Q: The target is a carrier domain-containing protein from Pseudomonadota: MPLQNQLIEMLAQILQLNASSVIIMDGGTPLLGAIPEFDSMAVVTIITALEERFGFVVDDDEIDASVFETVGSLTVFVEAKLQEG

The starting binder is a nanobody, numbered sequentially along its chain: EVQLVESGGGLVQAGGSLRLFCAASGFTVSDYIMAWLRQAPGKRREWVALIFPLGGTLYADSVKDRFTISRDNAKNTVSLQMNSLKPEDTAIYFCARNRSGGRTLWGQGTQVTVSS

Structure prediction before any mutation:
């Protein structure tokens, strides 16, 4: 829960989402293919922000479209990275 | 169980200031996106301001630079400082928590009336 809402904050800042979109976002909210601002440059920016915020490293072979399918799939990915401790 | 209670509304002259408070119980405000919305008579509910878990904020263009949303984690409250009030700001103001488990949580609202 707290991690998911922190990720929604990062997404909103990077993608410049409006408040009405943000308040209804949850784990089921689709990302890639659903939000026009969510392009390949946004993916790179988001990954960089995750690495900086959480202190882990993301290799290119760890990323595919399924990671960015929804807010929930992104949350699961970040949770897994945090547990690799 | 989970609850939001707004307070601080009232009658104020145009150009004046007012501070609204939102007390939360049953959850921690810093774990959620918290917001203020308003509804004027005969109009749709509109977005005013929100504050994110990490402290980022967003404002509606109509209130930007006049309103400030803030959070007191020790008291588990969210506030809205409203300066330079205009008659157009007259509305019922609601505190809200972002959707969780398919639900957005709302308070009962507090009336703000700005007279000319």
């Amino acid at each position: 829960m707290p991690l998911q809402n922190q990720l929604i904050e990062m997404l909103a800042q990077i993608l410049q989402l409006n408040a009405s979109s943000v308040i209804i976002m949850d784990g089921g909210t689709p990302l890639l293919g659903a939000i026009p601002e969510f392009d390949s440059m946004a993916v790179v920016t988001i990954i960089t922000a995750l690495e900086e915020r959480f202190g882990f490293v993301v290799d290119d072979d760890e990323i595919d479209a399924s990671v960015f399918e929804t807010v929930g799939s992104l949350t699961v990915f970040v949770e897994a990275k945090l547990q690799e401790g | 169980e989970v609850q939001l209670v707004e307070s601080g509304g009232g009658l104020v002259q145009a150009g004046g200031s007012l501070r609204l408070f939102c007390a939360a119980s049953g959850f921690t405000v810093s774990d959620y996106i918290m917001a203020w919305l308003r509804q004027a008579p005969g109009k749709r509910r509109e977005w005013v301001a929100l504050i994110f878990p990490l402290g980022g904020t967003l404002y509606a263009d109509s209130v930007k630079d006049r309103f400030t949303i803030s959070r007191d984690n020790a008291k588990n409250t969210v506030s809205l400082q409203m300066n330079s009030l205009k008659p157009e700001d007259t509305a019922i103001y609601f505190c809200a928590r972002n959707r969780s488990g398919g639900r957005t949580l709302w308070g009962q609202g507090t009336q703000v009336t700005v007279s000319s």

A: Every structure and binding outcome here is computed rather than measured.

Q: Tell me what F52L with G56L, both in CDR2, does to predicted affinity.

A: Leaves it about unchanged, so the starting design stays. Leu52 keeps the target's Glu9 but loses the phenylalanine's contacts with Ala12 and Val22, while Leu56 adds packing against Glu9. CDR3 gives up hydrogen bonds to the target's Asn5 and Ile23. The gains and losses may cancel.

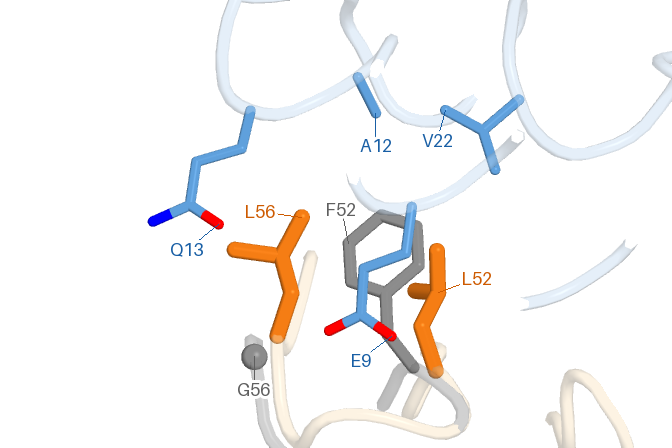
F52L and G56L beside the target's Glu9, Ala12, Gln13 and Val22, with old side chains gray, new ones orange and target residues blue. In every panel, a dashed line is a polar contact in that particular model; a bond that most other predictions lack is treated as absent in the text.

Q: Could you estimate whether G55L, G56T and R97Q together strengthen, weaken or preserve binding?

A: Weaken, by this estimate. Thr56 makes side-chain hydrogen bonds to the target's Glu9 and Gln13, and Leu55's backbone bonds to Glu9, while Gln97 in CDR3 has no lasting contact. Those gains may not cover the losses: the binder's Trp47 and Leu58 leave Ala19, and its Asn98 releases Asn5.

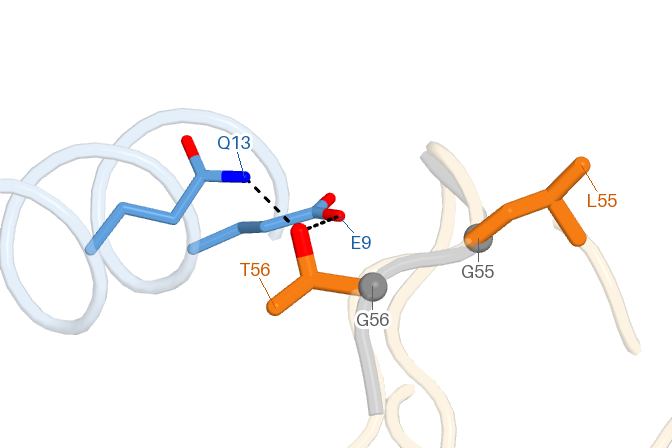
G56T and G55L with the target's Glu9 and Gln13.

Q: Should the F52K, L54K, R99M variant be considered a downgrade?

A: Yes, a large predicted downgrade, with no reliable placement on the target. Lysines replace two hydrophobic CDR2 side chains that pack around the target's Glu9, and methionine cannot form Arg99's salt bridge to the target's Asp26. Any of these could be responsible.

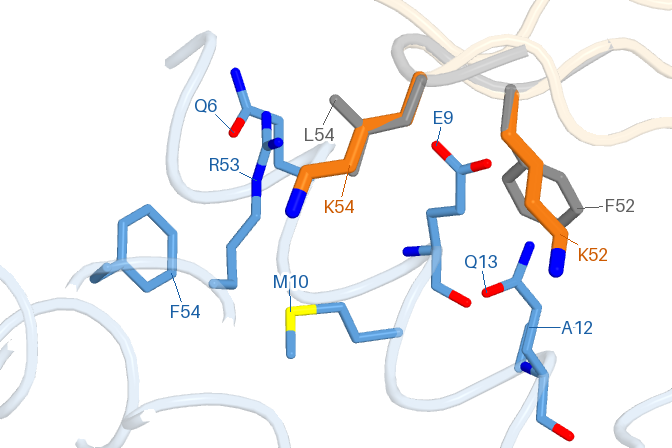
F52K and L54K laid onto the earlier pose, near target residues including Gln6, Glu9, Ala12 and Arg53.

Q: Do I33V and L54I reduce the binder's affinity?

A: Yes, predicted affinity seems to fall sharply, and the binding position becomes uncertain. Ile33 in CDR1 rests on the target's Ile8 and Val22, and Leu54 on Gln6, Glu9 and Arg53. Valine is shorter and isoleucine branches nearer the backbone, so shape may matter even when the chemistry is conserved.

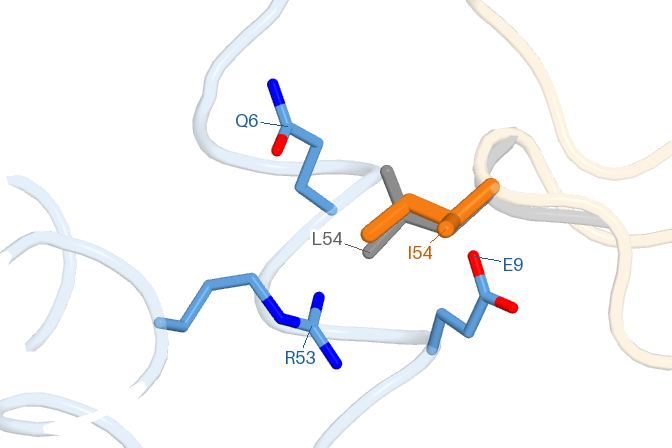
L54I with the target's Gln6, Glu9 and Arg53.

Q: Tell me what L50S, R97K and R99D do to predicted affinity.

A: They lower it. Ser50 in CDR2 loses the leucine's contact with the target's Ala19, and Lys97 makes no steady contact. Asp99 forfeits the arginine's hold on Ile23, Ile24 and Asp26, whose negative charge could now repel it. The binder also shifts position.

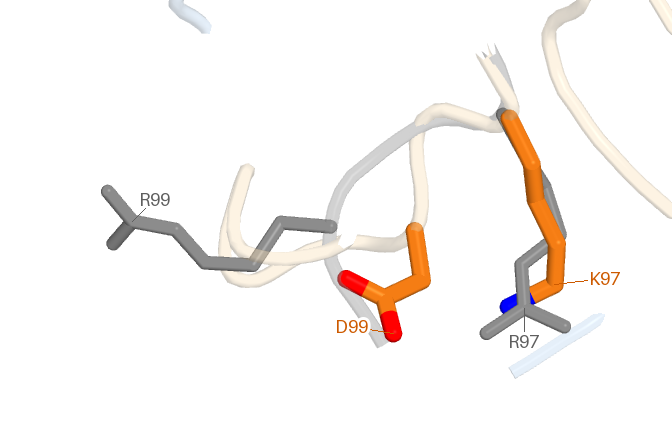
R99D and R97K, with the old binder laid onto the new pose and no target residue near enough to draw.

Q: What is your estimate for L50I with S100Q: stronger, weaker or preserved binding?

A: Stronger, by this estimate, and both swaps are carried forward. Ile50 sits against the target's Ala19 just as leucine does. In CDR3, Ser100 only grazes the target's Met1, and Gln100 has no stable partner. The contacts don't explain the gain.

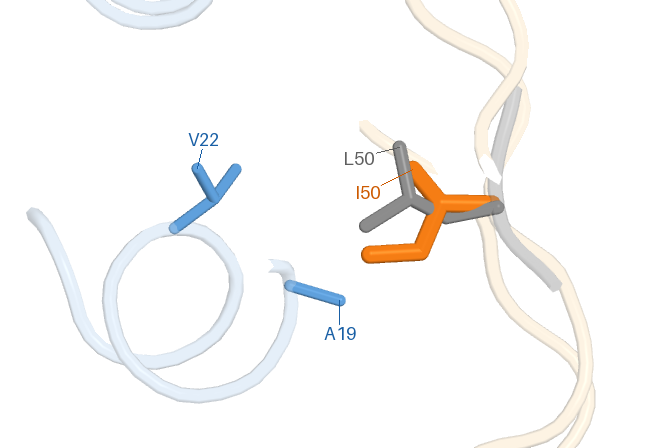
L50I with the target's Ala19 and Val22.

Q: On that background, is F52L with G56L a downgrade?

A: Yes, a predicted downgrade. Leu56 packs against the target's Glu9 and Gln13, but Leu52 again loses Ala12 and Val22. The binder's Ile33 also leaves Val22, and Asn98 and Arg99 lose contacts with Ile23, which may outweigh the new packing.

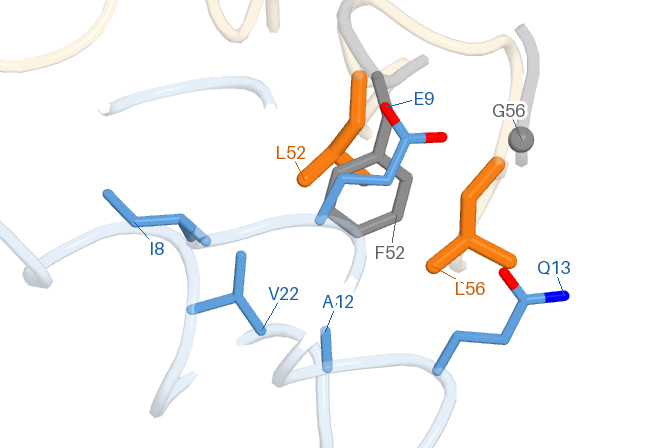
F52L and G56L with the target's Ile8, Glu9, Ala12, Gln13 and Val22.

Q: Do I50L, F52L and G56L together reduce affinity relative to the best design so far?

A: Yes, modelled affinity seems to decrease. The restored Leu50 spans the target's Ala19, Val22 and Ile23, and Leu56 lies against Glu9 and Gln13. Yet the losses at binder positions 33, 52, 98 and 99 recur, so broader contact from position 50 apparently doesn't compensate.

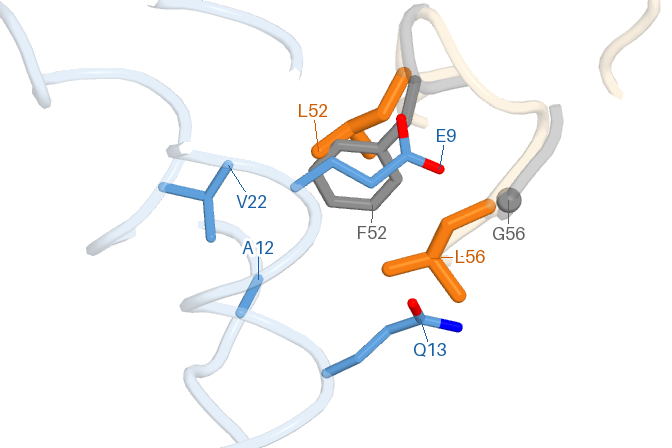
F52L and G56L with the target's Glu9, Ala12, Gln13 and Val22.

Q: Tell me what Y32Q, P53A and G55E do to predicted affinity.

A: They lower it greatly. Position 32 in CDR1 hardly meets the target either way. Ala53 keeps the proline's contact with the target's Asn5 but not Glu9, and Glu55 brings a like charge near Glu9. The binder's Asn98 also loses its bond to Asn5. Replacing both proline and glycine may disturb the CDR2 turn.

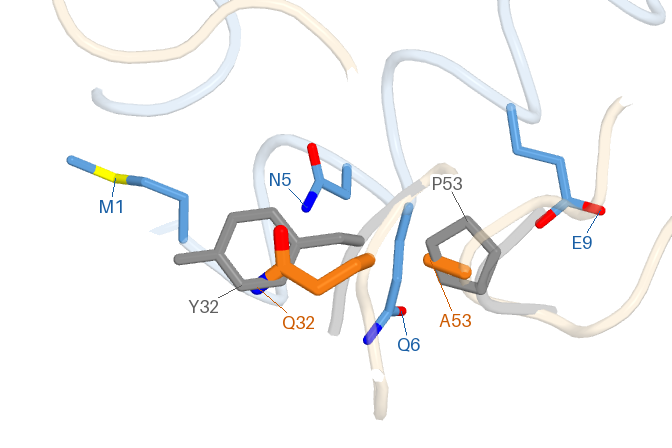
P53A and Y32Q with the target's Met1, Asn5, Gln6 and Glu9.

Q: Could you estimate whether I50L, F52L and T104F strengthen, weaken or preserve binding?

A: Strengthen, by this estimate, making this the best design so far. In CDR3, Thr104 only brushes the target's Ile23, whereas Phe104 packs against Ile23 and Ile24. Leu50 and the framework's Trp47 also reach Ile23, though Leu52 holds only Glu9. Covering those hydrophobic isoleucines plausibly helps, but no variant tests T104F alone.

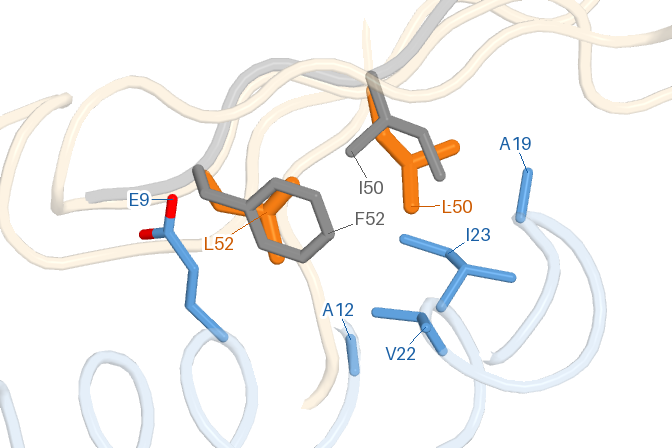
F52L and I50L with the target's Glu9, Ala12, Ala19, Val22 and Ile23.

Q: Should L58D with N98T be considered a downgrade?

A: Yes, a steep predicted downgrade, without a dependable pose. Leu58 in CDR2 covers the target's Ala19 and Val22, a nonpolar surface ill suited to aspartate. Threonine may also be too short to replace Asn98's hydrogen bond to the target's Asn5.

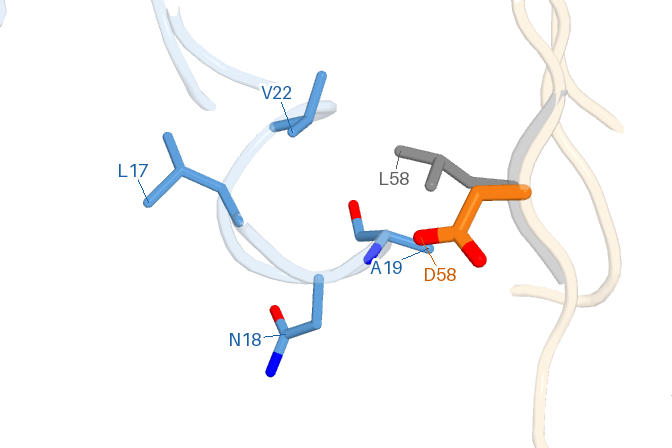
L58D laid onto the earlier pose, with the target's Leu17, Asn18, Ala19 and Val22.

Q: Do L50V and G56L reduce affinity?

A: No, predicted affinity seems to increase, and both swaps are kept. Val50 retains only the target's Ala19, while the binder's Ile33 and Leu52 regain Val22, perhaps because valine leaves them room. Leu56 keeps the glycine's backbone bond to Glu9 and adds packing against Glu9 and Gln13. G56L also appears in variants that bring no gain, so its value may depend on its neighbours.

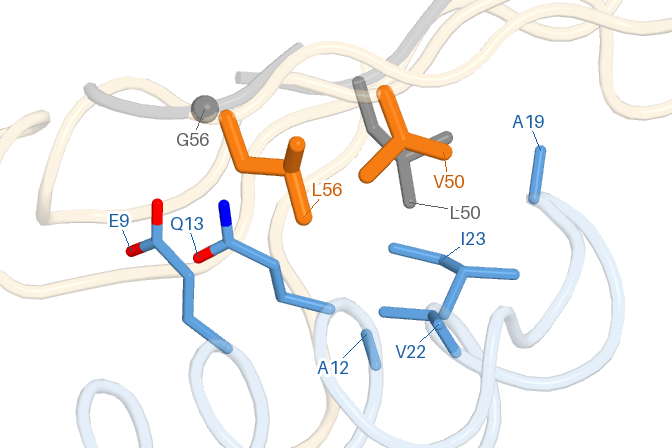
L50V and G56L with the target's Glu9, Ala12, Gln13, Ala19, Val22 and Ile23.

Q: Tell me what Y32K and G55A do to predicted affinity.

A: They lower it substantially. Lys32, like the tyrosine, scarcely reaches the target's Asn5, and Ala55 keeps the backbone bond to Glu9. The binder's Asn98 loses its bond to Asn5, but that hardly explains so large a drop. The turn may need glycine's flexibility, or Tyr32 may support the binder's loops.

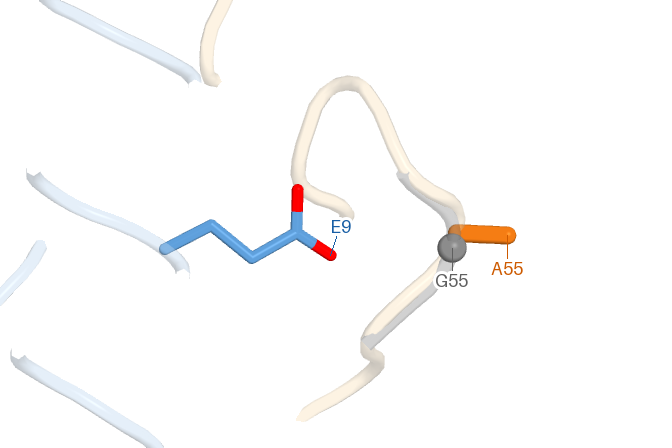
G55A with the target's Glu9.

Q: What is your estimate for L56I with F104L: stronger, weaker or preserved binding?

A: Much weaker, by this estimate. Ile56 keeps the leucine's contacts, but Leu104 holds only the target's Ile23, giving up Ile24. The binder's Arg99 loses its bond to Ile24's backbone and its salt bridge to Asp26, which instead bonds to the backbone of the binder's Gly101 and Gly102. This suggests the aromatic ring helps position CDR3, though the swaps aren't tested separately.

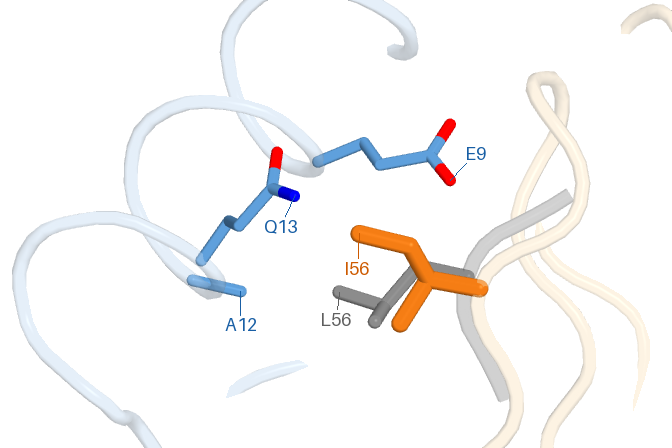
L56I with the target's Glu9, Ala12 and Gln13.

Q: Should P53E with G55K be considered a downgrade?

A: Yes, a severe predicted downgrade, with no trustworthy pose. Pro53 rests on the target's Asn5, and Gly55's backbone bonds to Glu9. Long charged side chains at both positions may distort the turn that makes these contacts.

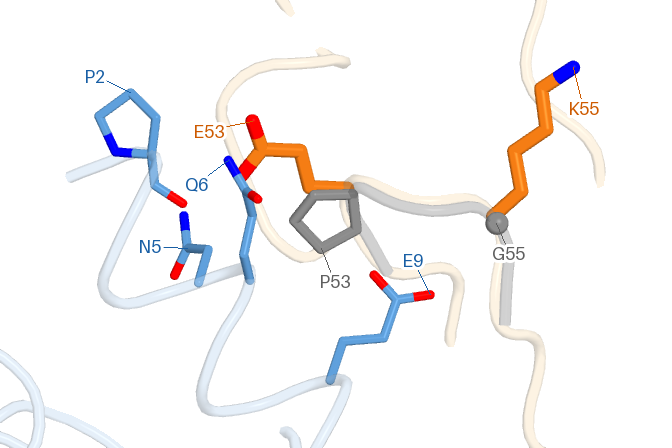
P53E and G55K with the target's Pro2, Asn5, Gln6 and Glu9.

Q: Do A35Y and L52Y reduce affinity?

A: Yes, computed affinity seems to drop heavily. Tyr52 keeps the leucine's contacts with the target's Glu9 and Val22, but Tyr35 in CDR1 loses the alanine's contact with Ile23. The binder's Ile33 comes off Ile8 and Val22, and Trp47 off Ser20. The added bulk may crowd the interface.

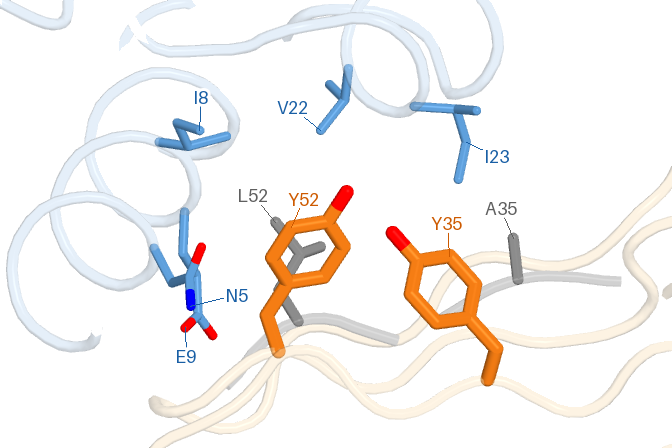
L52Y and A35Y with the target's Asn5, Ile8, Glu9, Val22 and Ile23.

Q: Which design is best overall?

A: The one carrying L50V, F52L, G56L, S100Q and T104F. It is predicted to bind far better than the start, with a confidently modelled interface: EVQLVESGGGLVQAGGSLRLFCAASGFTVSDYIMAWLRQAPGKRREWVAVILPLGLTLYADSVKDRFTISRDNAKNTVSLQMNSLKPEDTAIYFCARNRQGGRFLWGQGTQVTVSS

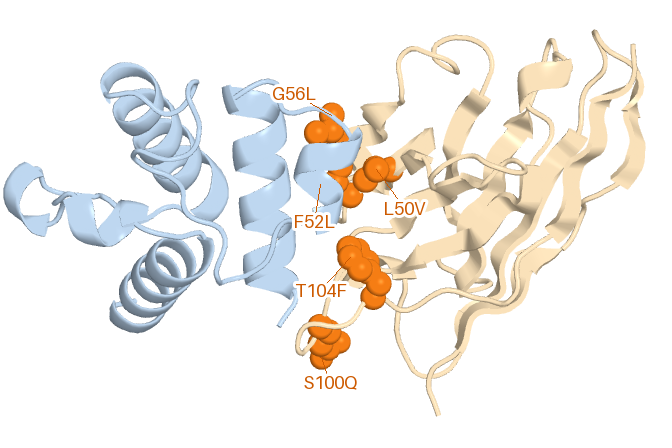
The final complex, with the target pale blue, the binder pale orange and side chains that differ from the start as orange spheres.

Q: What does this target want from a binder?

A: The predictions favor close hydrophobic cover of the target's Ile8, Ala19, Val22, Ile23 and Ile24. The binder supplies it with small side chains at Ala35 and Val50, larger aliphatic ones at Ile33, Leu52 and Leu58, and aromatic rings at Trp47 and Phe104.

Around the target's Glu9, they favor backbone hydrogen bonds from binder positions 54 to 56, with leucines packing at 54 and 56 and with Pro53 and Gly55 retained. At the edges, the binder's Asn98 and the backbone of its Asp31 bond to the target's Asn5, and Arg99 offers a positive charge to Asp26.

They disfavor variants that put charges into these CDR2 positions, add bulk at 35, or replace Tyr32, Gly55 or Arg99. Even conservative swaps at 33, 54, 56 and 104 deserve caution. Because the swaps come in groups, these preferences are inferences about combinations rather than verdicts on single residues.